Substitutions in a nanobody designed against a multidrug ABC transporter ATPase

Target, a multidrug ABC transporter ATPase from Brachybacterium: MSPRSQPADPVTGSDPPAVQFDGIGVVRDEAVLLLEATGSVDSGGILAVTGPNGAGKTTLLCTVAGILEPTSGQVRVNGRVPDDRDRAFRRSLAALIGPPQTARDLTIAEHLQFIAATWGARAGQAREKAGELLAELDIAQLGSRYPHELSSGQTQLASIALTLARPFDVLVLDEPEQRLDPDRLGLVIAALQRRTHEGAALMIASHSPRLVDELATDVLEIDW

Starting nanobody, numbered sequentially along its chain: EVQLLESGGGEVQPGGSLRLSCAASGFTISDSILSWYRQAPGKQREWVSVIALLDVAFYAESVKGRFTISRDNAKNTLYLQMSSLRAEDTAVYYCAKLRDYDITSFDESSYYWGQGTLVTVKP

In silico complex, binder last:
Amino acid sequence: MSPRSQPADPVTGSDPPAVQFDGIGVVRDEAVLLLEATGSVDSGGILAVTGPNGAGKTTLLCTVAGILEPTSGQVRVNGRVPDDRDRAFRRSLAALIGPPQTARDLTIAEHLQFIAATWGARAGQAREKAGELLAELDIAQLGSRYPHELSSGQTQLASIALTLARPFDVLVLDEPEQRLDPDRLGLVIAALQRRTHEGAALMIASHSPRLVDELATDVLEIDW
Amino acid sequence: EVQLLESGGGEVQPGGSLRLSCAASGFTISDSILSWYRQAPGKQREWVSVIALLDVAFYAESVKGRFTISRDNAKNTLYLQMSSLRAEDTAVYYCAKLRDYDITSFDESSYYWGQGTLVTVKP
Repeated sequence: MSPRSQPADPVTGSDPPAVQFDGIGVVRDEAVLLLEATGSVDSGGILAVTGPNGAGKTTLLCTVAGILEPTSGQVRVNGRVPDDRDRAFRRSLAALIGPPQTARDLTIAEHLQFIAATWGARAGQAREKAGELLAELDIAQLGSRYPHELSSGQTQLASIALTLARPFDVLVLDEPEQRLDPDRLGLVIAALQRRTHEGAALMIASHSPRLVDELATDVLEIDW
Repeated sequence: EVQLLESGGGEVQPGGSLRLSCAASGFTISDSILSWYRQAPGKQREWVSVIALLDVAFYAESVKGRFTISRDNAKNTLYLQMSSLRAEDTAVYYCAKLRDYDITSFDESSYYWGQGTLVTVKP
């Protein structure tokens, strides 16, 4: 009696990468900010962008996030040209590049609730989302604090929580490990792994060998 | 074209109340993030309140418990009910609509602005 052969479930047409960039260069005011970059990242994948300061890592992330238009080459995010003024694009991509804008008069928990509410959460859902994010990063005790009352490490964790509070299919992070001790970096790594297991595609510029070793599915080194 | 027209400002005694209105055109207020800001003489503009989708509202600490943001979707009008007014509430009050693409920004360039309405609380 032979085992019954089962049909394979082949991917008969691979999905396009969640992020795809080809020959990206950026020149501003006659300065070369990024010479050339080519790469991609799939849904559920993590592309780590490495290289020395000033090589163009942040510039590349800005082109993917729709903040900066490339001088040459093409970028696609889930088939769209990046444009941070396009609501559909902004629904699909969250970015942490530099410190986020915050309101002095809102607590950290209120910022998280506001972000959730601007994306359609009811008041109870917004409170629940805020509590979950604060707990995930072990900063629940900071929820009643205002932004100026946080240390630099606490500010970094709060900034990551704010970025995670909005919807995204693609997450772009510039040096999320900054200001974090090893235990806090471990929490961030676990939080980012959970998003990739949920299907998010990540692009992360990093100087942390630990972050790259534990998270990246692919690495793009930008030098020069 | 997005337009915002504030009204309801005026003079009031300390402890008094006023309701500001912001008539909106060119968009549907129920689908929008709307804010009140104010600018006292010689000071920078400051945030007062925001109403998000499903009428979830937030307030600056200085006005919590005294001011209430609301909207009437049928009239396409945003309101700020102000009570227990104090001299420090004297300012030009601005209605603002967050641009559709910049839902989480607190940056002033992220808003369409009205012309403002003056509120004076007598000393």

All structures and outcomes are computed rather than measured, with each effect judged by comparing predicted interfaces.

Variant 1 makes V50->Y, V56->I and T104->A in the starting nanobody, and computed binding goes down sharply. Originally, V50 in CDR2 rests against target F114, V56 against target A117, R122 and A123, and T104 in CDR3 against target I115. The variant cannot be placed reliably on the target, so its contacts are unknown. Tyrosine may be too large for the space beside F114, but its effect is not isolated. The starting design remains the current lead.

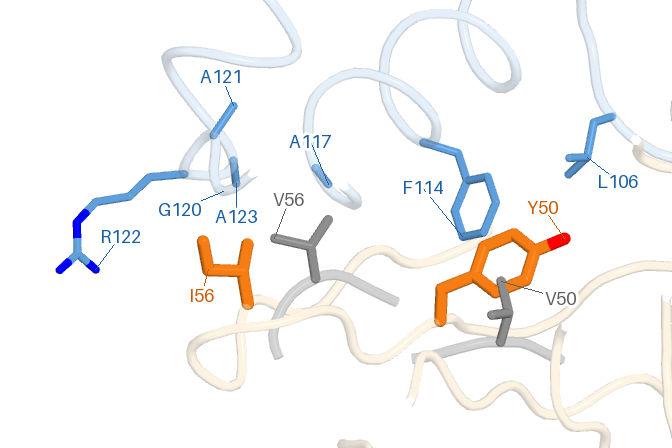
V56->I and V50->Y, with old side chains in gray, new ones in orange, and target residues including F114, A117 and R122 in blue. In every panel, a dashed line is a polar contact in that particular model; the description keeps to bonds found in a majority of the models.

Variant 2, with L53->F, F58->L and Y101->F, is predicted to destabilize the complex. In the current lead, L53 touches target G120, F58 lies across target E110, Q113 and F114, and Y101 meets target D84 and R85 while making a backbone hydrogen bond with R90. No dependable binding geometry emerges for the variant. Leucine may cover the target helix less well than the F58 ring, although the other substitutions could matter as much.

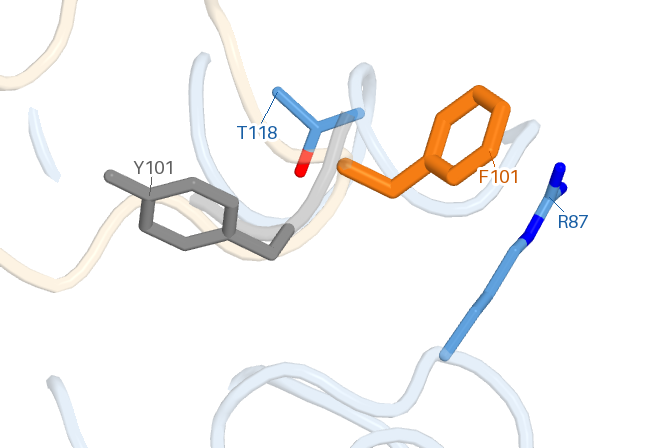
Y101->F with target R87 and T118, the old binder overlaid on the new pose.

Variant 3 combines I33->S, L54->Q, V56->A and D100->W, and computed binding falls a long way. Three nonpolar side chains shrink or turn polar: I33 in CDR1, which contacts target F114 and T118, L54 beside target R122, and V56 around target A117. Bulky tryptophan replaces an aspartate that only grazes target R87. Lost nonpolar packing is a plausible cause, but the modelled complex is too uncertain to confirm it.

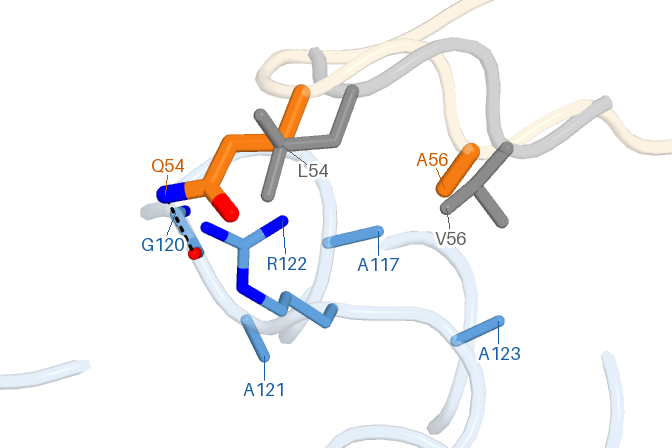
V56->A and L54->Q with target A117 and G120 through A123.

Variant 4 introduces F58->N, D100->Y and I103->Y, which together are predicted to destabilize the complex greatly. The binder gives up the ring that covers target E110, Q113 and F114, and takes on larger side chains near target R87 and where I103 meets target T118 and W119. Lost coverage or crowding could be responsible, and without a trustworthy pose they cannot be told apart.

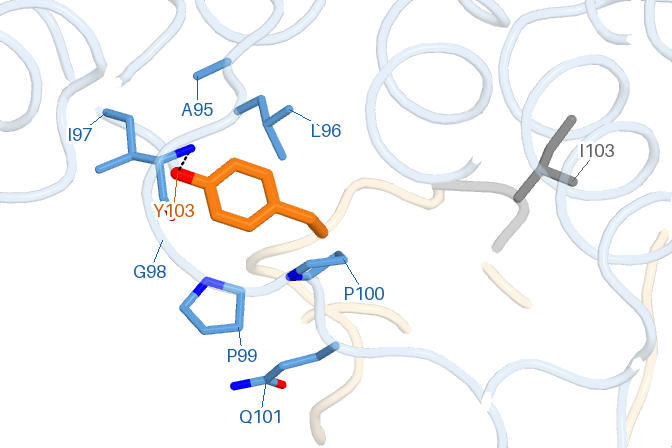
I103->Y with target A95 through Q101, the old binder overlaid on the new pose.

Variant 5 carries L53->Y alone. Computed binding goes down. The tyrosine sits against target G120 just as the leucine does, so the larger side chain finds no new partner, and the contacts do not explain the loss. The current lead is still the starting design.

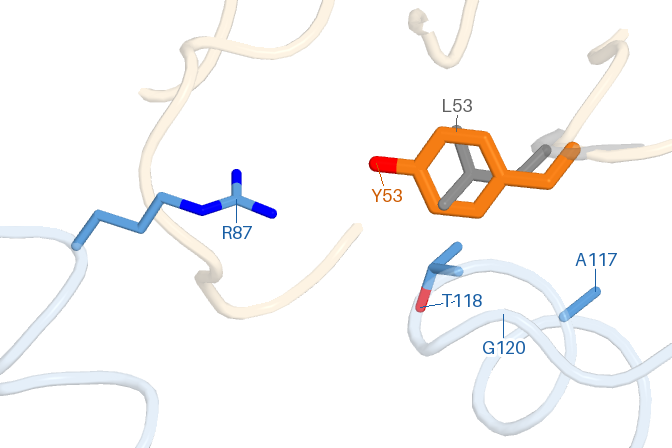
L53->Y with target R87, A117, T118 and G120.

With V50->P, Y59->F and Y101->H, variant 6 is predicted to form a less stable complex. P50 still touches target F114, but F59 loses the tyrosine's faint contact with target D105. H101 leaves target D84, R85 and R90 to lie against R87 and hydrogen bond with it. The nanobody also shifts, separating its L53 from target G120 and breaking the salt bridge between its K64 and target E110. These losses probably outweigh the gains, which include binder F106 reaching target I115.

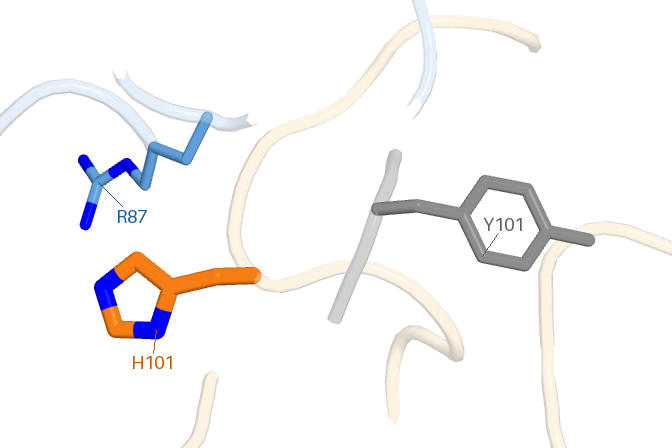
Y101->H with target R87, the old binder overlaid on the new pose.

Variant 7 makes the single CDR3 substitution D107->N, and computed binding goes up. The aspartate has no consistent partner, whereas the asparagine settles against target Q101 and hydrogen bonds to it, partly through backbone. Nearby binder S105 also gains a hydrogen bond to Q101. An amide can both donate and accept hydrogen bonds, which likely suits this glutamine better than a charged carboxylate does. This variant becomes the current lead.

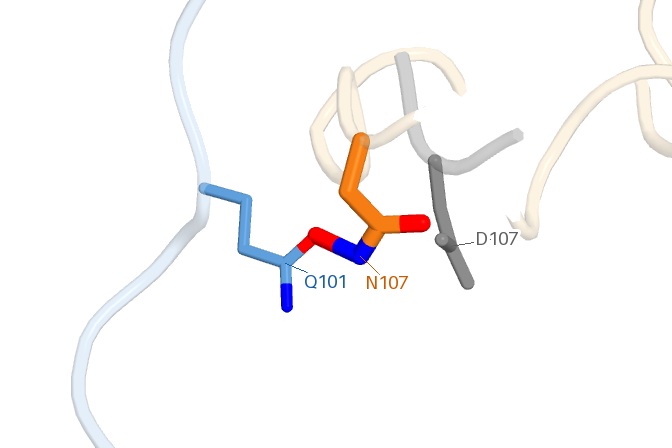
D107->N with target Q101.

Variant 8 adds V50->I, D102->K, I103->D and F106->A to that lead. The predicted result is strong destabilization, with no reliable placement of the nanobody. In the lead, D102 forms a salt bridge with target R90, which lysine would be expected to repel. Binder F106 nestles among target T102, A103, L106, H111 and F114, a site that alanine can hardly fill. Either loss could be costly, as could disturbing V50 on target F114 or I103 on target T118.

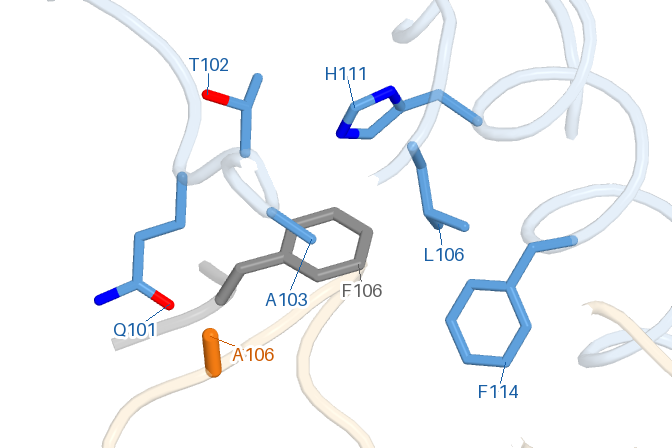
F106->A with target Q101, T102, A103, L106, H111 and F114.

Variant 9 applies L53->Y again, now alongside N107, and computed binding drops steeply. Where the leucine touches target G120, the tyrosine instead leans on target T118 and hydrogen bonds to R87. These contacts do not account for so large a fall, and they show that a new hydrogen bond need not improve a prediction. Variant 7 stays the current lead.

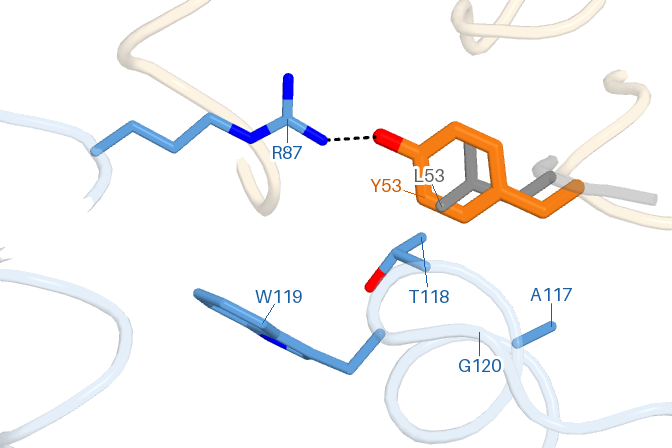
L53->Y with target R87 and A117 through G120.

Variant 10 brings together A52->V, L54->N and I103->E, a set predicted to stabilize the complex. A52 reaches only target A117, while valine also covers F114 and T118. N54 replaces a glancing leucine contact with a hydrogen bond to the backbone of target G120 and packing against R122. E103 keeps the contact with target T118, adds packing and a hydrogen bond with W119, and forms salt bridges with R87 and R90, although binder F106 loses touch with target H111. Fuller packing and complementary charge both plausibly help, but no single substitution can take the credit. All three pass into the current lead.

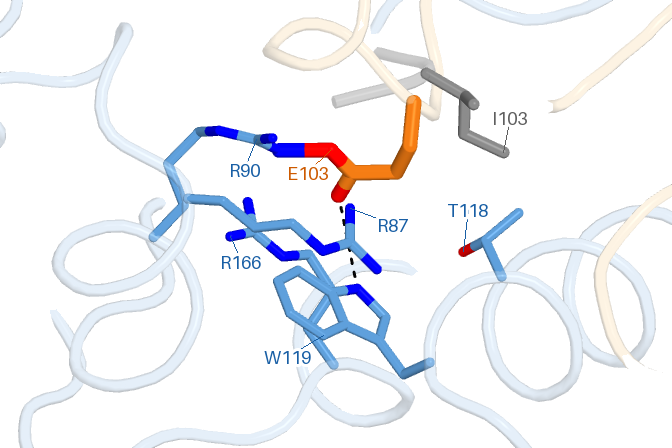
I103->E with target R87, R90, T118 and W119, the old binder overlaid on the new pose.

In variant 11, the substitutions are S32->N, I33->N, L53->Y and D100->Y, and computed binding rises substantially. Binder position 32 has no lasting target contact before or after. N33 hydrogen bonds to target T118, which isoleucine simply rests against. Y53 turns a marginal contact into packing on T118 and hydrogen bonds to the backbone of target T118 and G120. Y100, replacing an aspartate that only brushes target R87 and R90, spreads over D84, R85 and R90 and hydrogen bonds to D84.

Elsewhere, binder N54 moves its hydrogen bond to the backbone of target A121, and N54 and V56 release target R122. Binder W47 reaches target A103, while binder E46 comes close to the like charge of target D105. Since L53->Y alone lowers computed binding in two earlier backgrounds, either its altered neighbors now accommodate it or the other substitutions outweigh its cost. The variant becomes the current lead with all four.

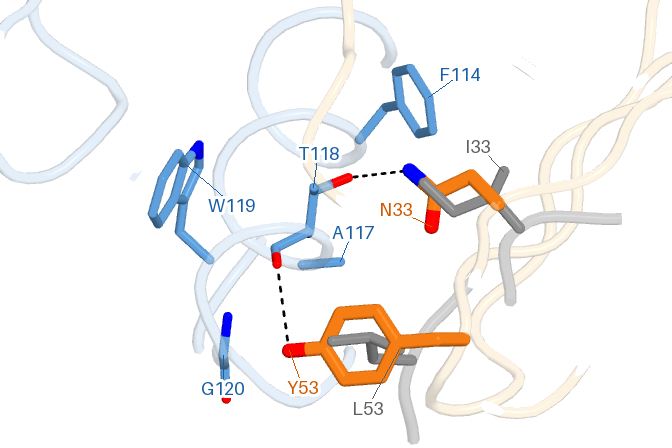
L53->Y and I33->N with target F114 and A117 through G120.

Variant 12 changes CDR3 with Y100->E, Y101->K, T104->W and F106->V, and is predicted to destabilize the complex severely. E100 retains only target R85 from the tyrosine's patch, and K101 loses the contact with target R87, perhaps through charge repulsion. W104 extends onto target T102, A103 and H111, which F106 covers in the lead, while V106 barely reaches target Q101 and T102. The tryptophan's broad contacts apparently cannot make up for the aromatic residues removed.

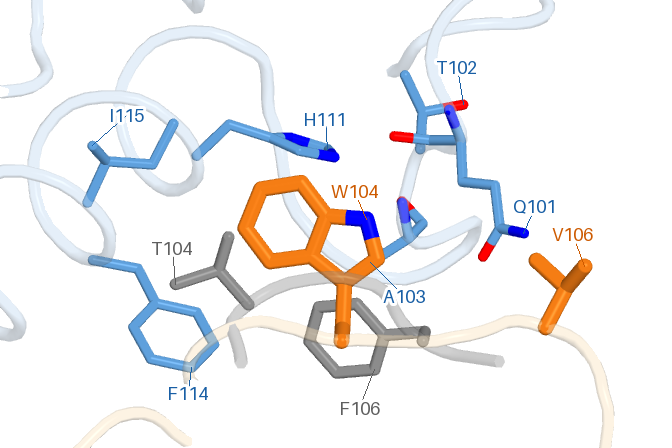
T104->W and F106->V with target Q101 through A103, H111, F114 and I115, the old binder overlaid on the new pose.

Variant 13 has only N107->P, and computed binding goes far down. The residue now touches target A103 instead of Q101. Farther away, binder W47 loses target A103 and binder F58 loses target L106. Proline has a restricted backbone and no hydrogen bond donor, so it may reshape CDR3 enough to disturb the rest of the interface. The lead keeps N107.

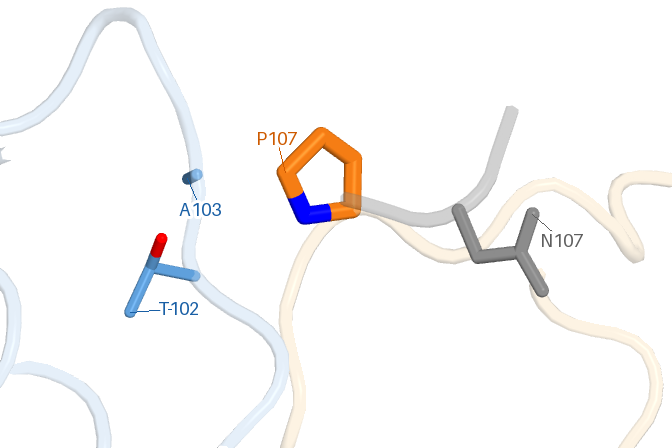
N107->P with target T102 and A103, the old binder overlaid on the new pose.

For variant 14, with V50->L, Y100->L and F106->G, the prediction is a much less stable complex. L50 stays on target F114, but L100 abandons target D84, R85 and R90 for F114. G106 only skims target Q101, losing the phenylalanine's packing and backbone hydrogen bond. The nanobody changes position, with its W47 moving onto target E110 and F114 and its V52 coming off F114. This suggests that the CDR3 rings help set the orientation, though V50->L may contribute.

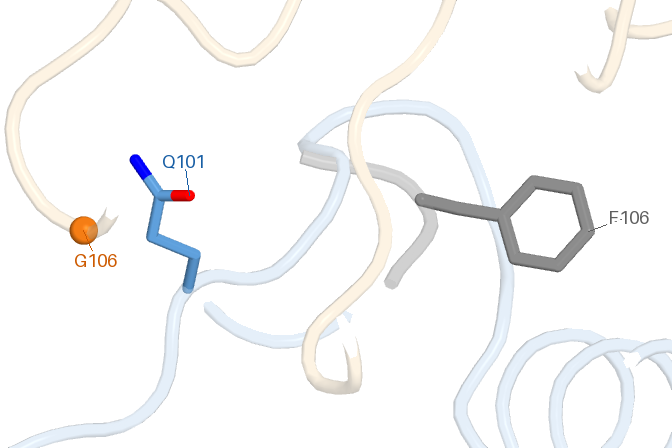
F106->G with target Q101, the old binder overlaid on the new pose.

The best design overall is variant 11, with a confidently predicted interface and computed binding far above the start. It carries S32->N, I33->N, A52->V, L53->Y, L54->N, D100->Y, I103->E and D107->N.

Final nanobody: EVQLLESGGGEVQPGGSLRLSCAASGFTISDNNLSWYRQAPGKQREWVSVIVYNDVAFYAESVKGRFTISRDNAKNTLYLQMSSLRAEDTAVYYCAKLRYYDETSFNESSYYWGQGTLVTVKP

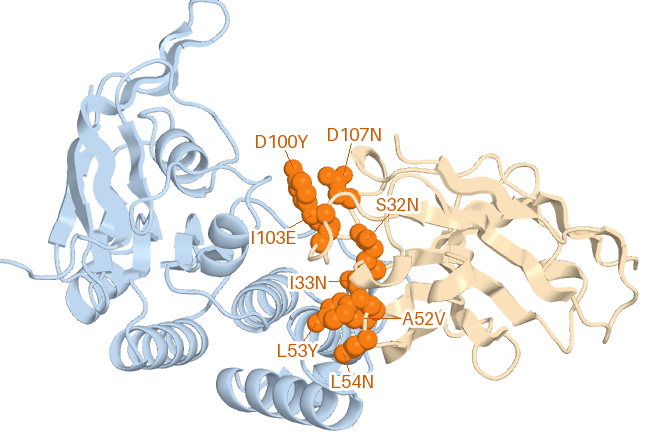
The whole final complex, with the target in pale blue, the binder in pale orange, and side chains that differ from the start as orange spheres.

The predictions favor a binder that covers the target helix around F114 and A117 with compact side chains at V50, V52, V56 and T104, flanked by aromatic W47, F58 and F106. Where that helix ends, at target T118 through A121, they favor hydrogen bonding groups such as binder N33, Y53 and N54. The arginine-rich target patch from D84 to R90 is matched by binder tyrosines at 100 and 101 and acids at 102 and 103, while binder K64 pairs with target E110. A neutral amide at binder 107, facing target Q101, is the only gain traced to one substitution.

The predictions disfavor proline at binder 107, and tyrosine at 53 introduced on its own. Every variant that shrinks binder F58 or F106, or replaces V50 or Y101, also loses computed binding. Those substitutions always come with others, so keeping these residues is prudent, though their individual contributions remain untested.